The target is a bacterial Phage-Barnase-EndoU-ColicinE5/D-RelE like nuclease 2 domain-containing protein: MAFSVNGVPIRLTRERWFHIVENHDELAGRYDDVLSTIENPDLILQGYGGALLAVRGMGRLRYLVVVYKELSSDDGFVLSAYFTRKIDRRKAIWKRSS

Our starting binder is this nanobody: QVQLVESGGGLVQVGGSLRLSCVVSGSIDDFYTFGWYRQAPGKRREMVADIDSDGETEYAGSVKGRFTISRDNAKKTSYLQMNNVKPEDTGVYYCRLLFEEFYWGQGTQVTVSS

The site centers on target strands carrying Tyr48, Tyr82 and the basic pair Arg85 and Lys86, with Asn23, His24 and Asp88 in loops and Lys91 on a helix. The nanobody's CDR1 lies near Asp88, its acidic CDR2 faces the basic pair, and its CDR3 reaches from Tyr48 to His24. Numbering is sequential along each chain and follows no antibody scheme.

Every structure here, and every judgment that binding rises, falls or holds, is computed rather than measured. Each round starts from the best design so far, the template. Replacements are always in the nanobody, and the partners they contact belong to the target.

We begin in CDR1 with Asp29→Pro, which is computed to be neutral. Aspartate hydrogen-bonds to target Tyr48 and pairs with Lys91, but sits near the like-charged Asp88. Proline simply rests on Tyr48, and some CDR3 contacts shift. Relief from repulsion may offset the lost bonds. We keep Asp29.

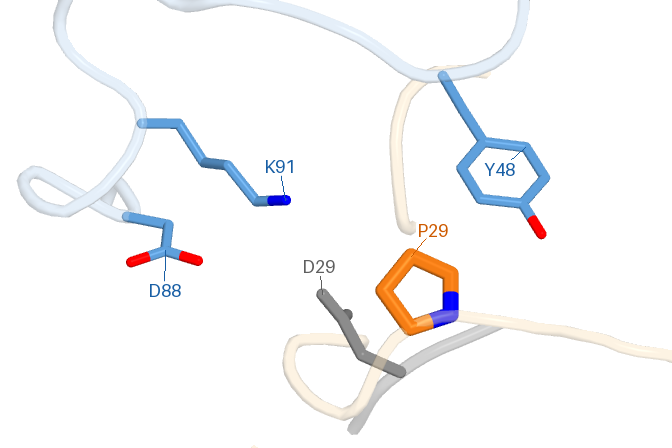
Asp29→Pro beside target Tyr48, Asp88 and Lys91, with the old side chain gray, the new one orange and the target's residues blue. Only one of the repeated predictions is pictured each time, with dashes for its possible hydrogen bonds; the text counts only contacts that most of the models share.

Next, Glu101→Gly in CDR3 is predicted to boost binding. The glutamate has no steady partner, while glycine just grazes target Val67, Ser80 and Tyr82. Removing an unpartnered charge may help the loop settle, even though nanobody Glu56 and Arg96 lose hydrogen bonds to the target. Gly101 enters the template.

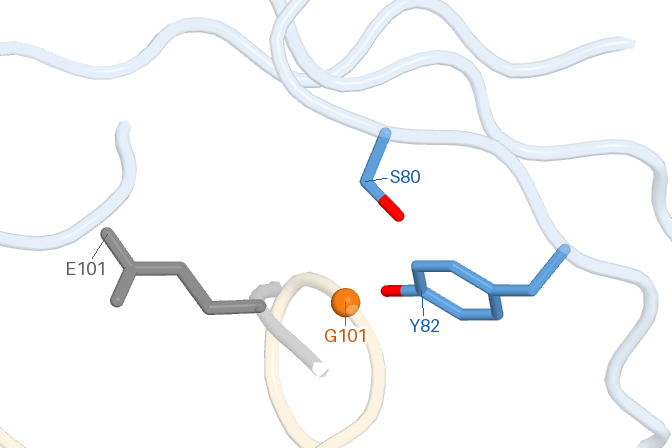
Glu101→Gly near target Ser80 and Tyr82.

Round three pairs Leu98→Phe with Phe102→Val in CDR3, and is computed to be strongly unfavorable. In the template, Leu98 lies against target Tyr82 and Phe102 against Asn23 and His24. The variant cannot be placed reliably. Crowding at one position or a gap at the other is plausible, but we cannot separate them.

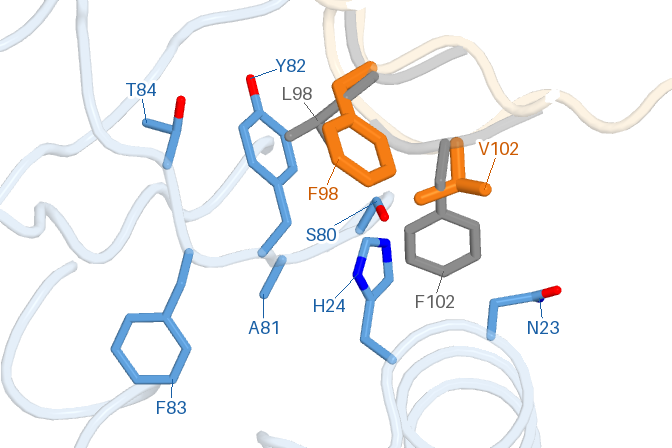
Leu98→Phe and Phe102→Val with target Asn23, His24 and Tyr82.

Back in CDR1, Phe31→Asn is predicted to diminish binding sharply. The ring covers target Lys86, Ile87 and Asp88, whereas asparagine offers a hydrogen bond to Asp88. A small polar group apparently cannot make up for that broad packing.

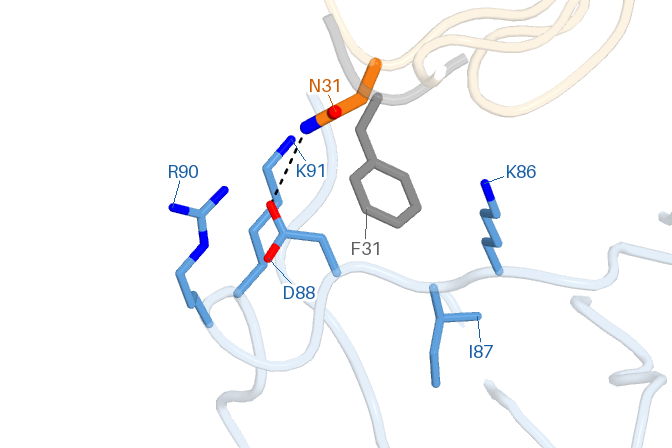
Phe31→Asn beside target Lys86, Ile87 and Asp88.

Nearby, Thr33→Glu leaves predicted binding about where it was. Threonine has no lasting contact, and glutamate reaches a hydrogen bond with target Thr84. That bond may only repay the cost of stripping water from a carboxylate. Thr33 stays.

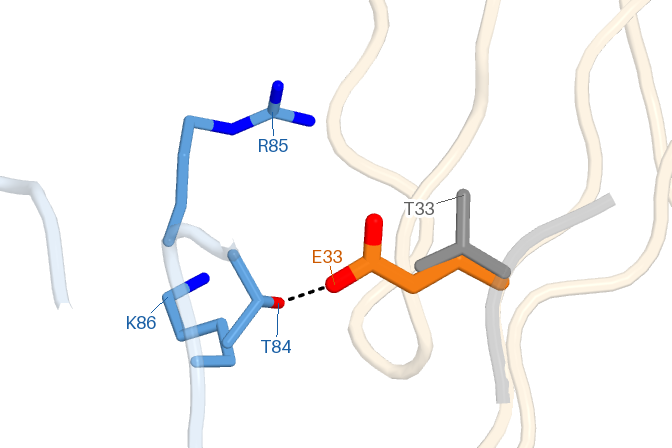
Thr33→Glu near target Thr84, Arg85 and Lys86.

Round six combines Glu56→Trp in CDR2 with Glu100→Gln in CDR3, a pair computed to be highly unfavorable. Glu56 normally forms a salt bridge with target Lys86. Glu100 fits against Gly47, Tyr48 and Leu53 and hydrogen-bonds to the Tyr48 backbone. Both replacements remove a negative charge, but without a dependable model of the complex, neither can be singled out.

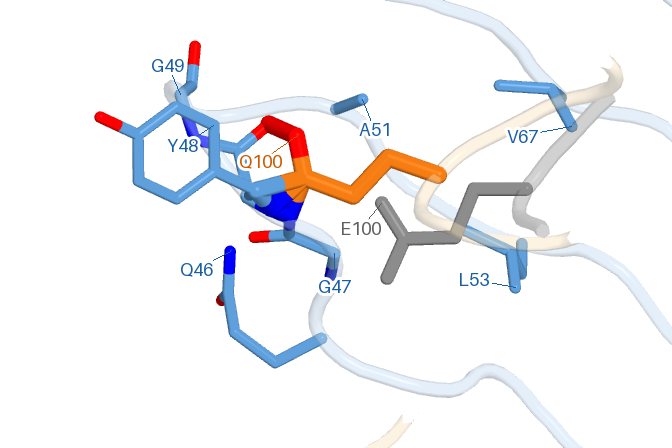
Glu100→Gln among target Gly47, Tyr48 and Leu53.

With Asp29→Lys and Glu100→Val together, binding is predicted to diminish greatly. No convincing bound arrangement emerges, so we can only reason from the template: lysine could repel target Lys91, and valine's side chain cannot hydrogen-bond to the Tyr48 backbone.

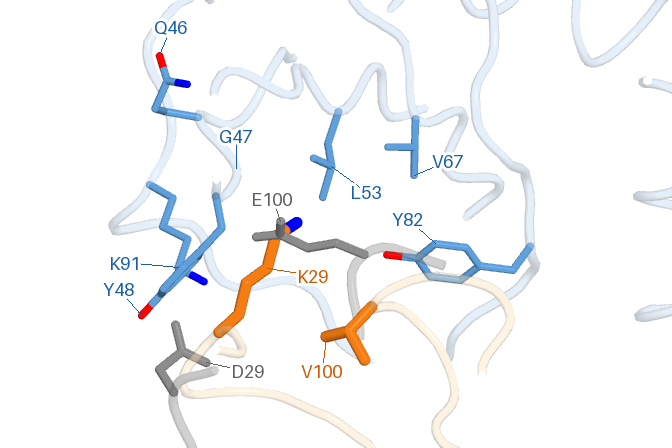
Asp29→Lys and Glu100→Val, overlaid on the earlier design's pose, with target Tyr48, Leu53 and Lys91.

Now take Asp52→Pro in CDR2 with Phe99→Trp in CDR3, which are computed to be very unfavorable together. Asp52 bridges to target Arg85 and Lys86, and Phe99 leans on Tyr48. The variant's placement is uncertain. Lost charge, a constrained backbone or the larger ring could each contribute.

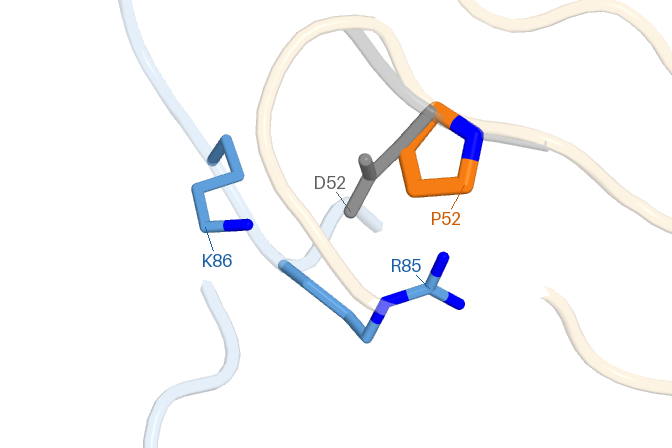
Asp52→Pro, overlaid on the earlier design's pose, beside target Arg85 and Lys86.

In round nine, Phe102→Tyr is predicted to preserve binding. The ring keeps target His24 and exchanges Asn23 for Tyr82, while the tyrosine adds hydrogen bonds to Glu26 and the Phe83 backbone. Burying a hydroxyl may cost about what those bonds return. The template retains phenylalanine.

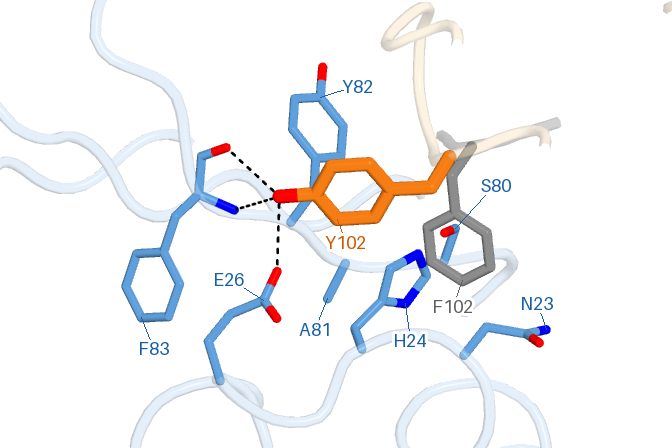
Phe102→Tyr with target His24, Glu26, Tyr82 and Phe83.

Moving to CDR2, Ser53→Pro with Glu56→Asp is computed to be favorable. Position 53 has no steady target contact before or after, and either acid at 56 pairs with target Lys86, so the contacts do not explain the gain. Proline might steady the loop, or the shorter acid might sit better. Both replacements join Gly101 in the template.

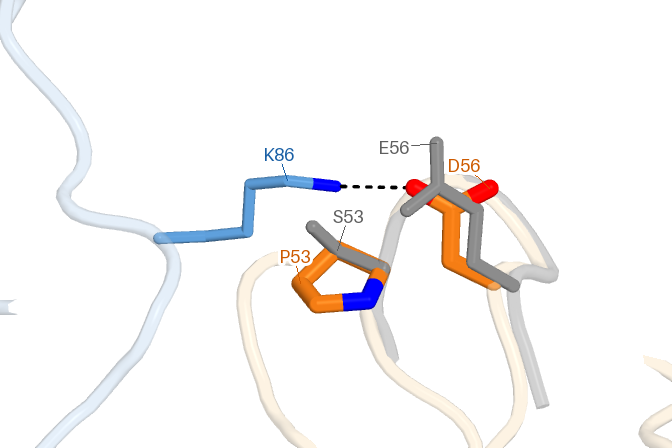
Ser53→Pro and Glu56→Asp near target Lys86.

On this template, Phe31→Asp plus Phe102→Tyr is predicted to diminish binding. Asp31 gains a salt bridge to target Lys91 but gives up the ring's packing, and nanobody Asp52 loses its bridge to Arg85. Tyr102 makes the contacts we saw in round nine. Since it was neutral alone there, position 31 is the likelier cause.

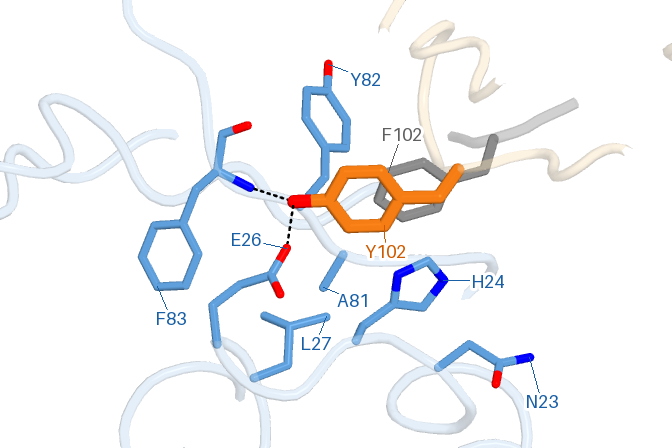
Phe102→Tyr among target Asn23, His24, Glu26 and Tyr82.

Round twelve brings Phe31→Asn together with the reversal Gly101→Glu, and is computed to be strongly unfavorable. The complex cannot be modelled with confidence. Still, the result agrees with earlier rounds, which favor a ring against target Lys86 through Asp88 and glycine beside Ser80 and Tyr82.

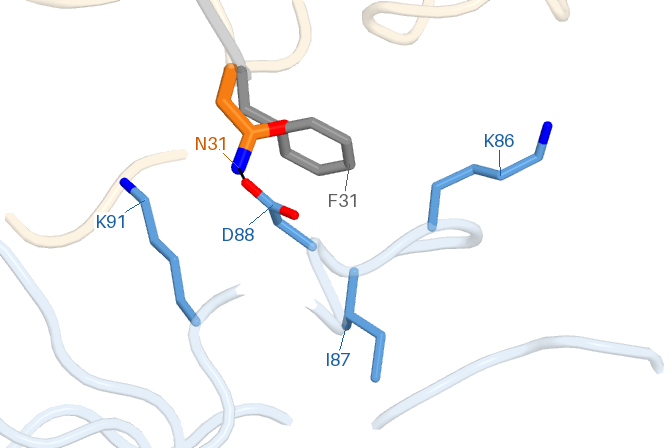
Phe31→Asn near target Lys86, Ile87, Asp88 and Lys91.

For Asp54→Ser in CDR2, predicted binding is essentially unchanged. A salt bridge to target Lys86 becomes a glancing contact, while nanobody Asp56 gains a backbone hydrogen bond to Arg85. With Asp52 and Asp56 also pairing with Lys86, this acid may be redundant. The template nevertheless stays as it is.

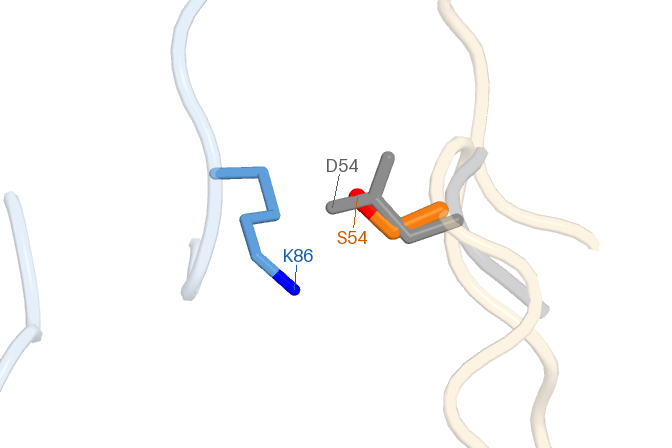
Asp54→Ser beside target Lys86.

Then Ser27→Asn in CDR1 and Leu98→Trp in CDR3 are together predicted to diminish binding severely. Ser27 only brushes target Tyr48, while Leu98 sits against Tyr82. The variant has no trustworthy placement. As in round three, a larger residue at 98 is a suspect, but it is never tested alone.

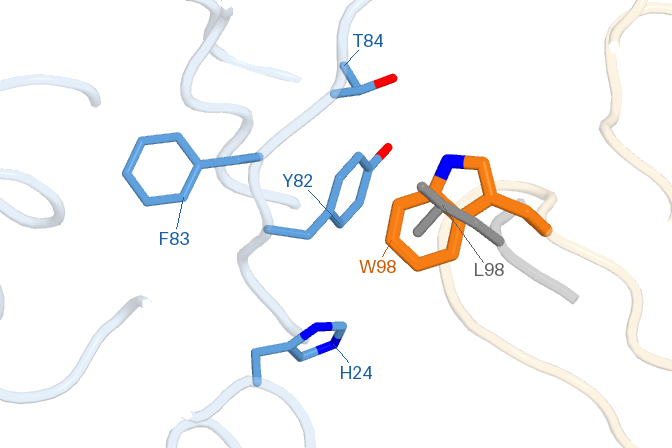
Leu98→Trp with target His24, Tyr82 and Thr84.

The single replacement Ser27→Lys is computed to be neutral. Lysine's longer chain lies along target Tyr48, which serine hardly reaches, but the added contact seems to be worth little. We keep serine.

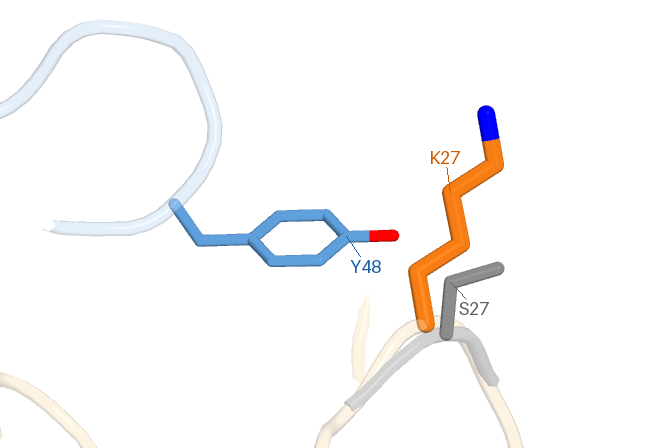
Ser27→Lys beside target Tyr48.

In CDR3, Glu100→Trp is computed to be highly unfavorable, and it leaves the binding geometry unresolved. A bulky indole probably cannot reproduce glutamate's fit against target Gly47, Tyr48 and Leu53, or its hydrogen bond to the backbone there. Here the effect belongs to position 100 alone.

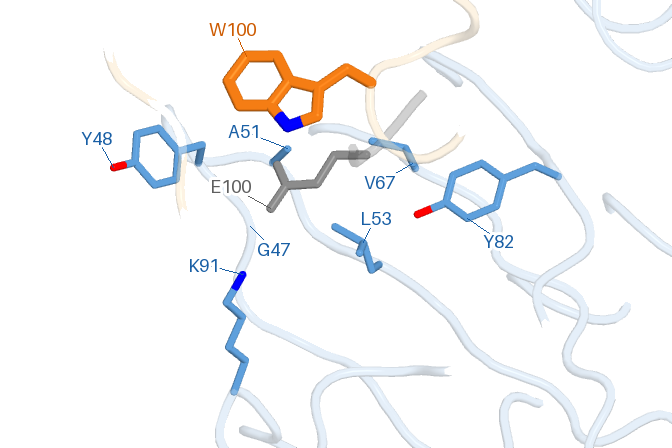
Glu100→Trp, overlaid on the earlier design's pose, among target Gly47, Tyr48 and Leu53.

In CDR1, Ser27→Ala with Asp29→Tyr is predicted to diminish binding greatly. Alanine skims target Tyr48 as serine does, and tyrosine trades the Lys91 salt bridge for packing against Tyr48 and Lys91. Farther away, nanobody Asp52 and Asp56 lose their bridges to Lys86, and Phe102 leaves Asn23. Because proline at 29 was tolerated without the Lys91 bridge, this wider disturbance seems the better explanation.

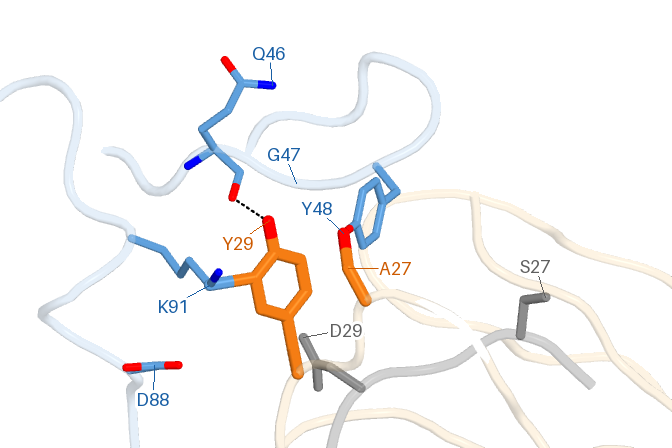
Ser27→Ala and Asp29→Tyr near target Tyr48, Asp88 and Lys91.

The best design overall is the template from round ten, carrying Ser53→Pro, Glu56→Asp and Glu101→Gly. It is predicted to bind far better than the start, with moderate confidence in the modelled interface. Here is its sequence: QVQLVESGGGLVQVGGSLRLSCVVSGSIDDFYTFGWYRQAPGKRREMVADIDPDGDTEYAGSVKGRFTISRDNAKKTSYLQMNNVKPEDTGVYYCRLLFEGFYWGQGTQVTVSS

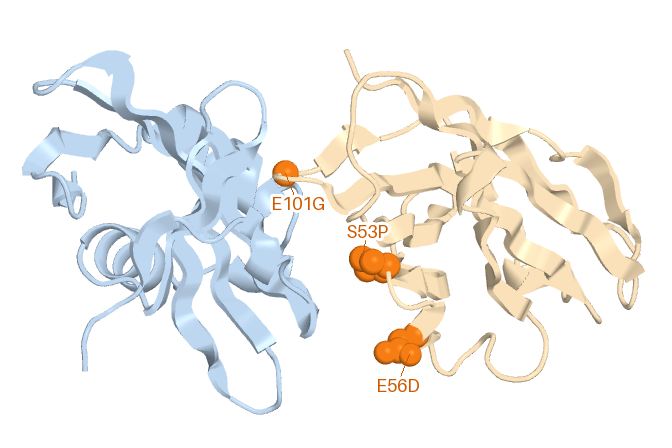
The final complex, with the target pale blue, the nanobody pale orange and the side chains that differ from the start as orange spheres.

So what does this target want? The predictions favor an acidic CDR2 facing target Arg85 and Lys86, supplied by nanobody Asp50, Asp52, Asp56 and Glu58, with the acid at 54 dispensable. They favor phenylalanine at 31 against target Lys86 through Asp88, glutamate at 100 beside the Tyr48 backbone, glycine at 101, and Pro53 with Asp56 as a pair. Nanobody Leu98, Phe99 and either phenylalanine or tyrosine at 102 supply the packing against target Tyr82, Tyr48 and His24, while framework Trp104 hydrogen-bonds to Asn23.

They argue against small polar residues at 31, tryptophan at 100 and glutamate at 101. Larger rings at 98 or 99, and lysine or tyrosine at 29, look risky too, though that evidence comes only from paired replacements. Extra contacts at 27, 33 and 102 bring no clear predicted gain, so preserving the existing packing and the CDR2 charge pairing comes ahead of adding new bonds.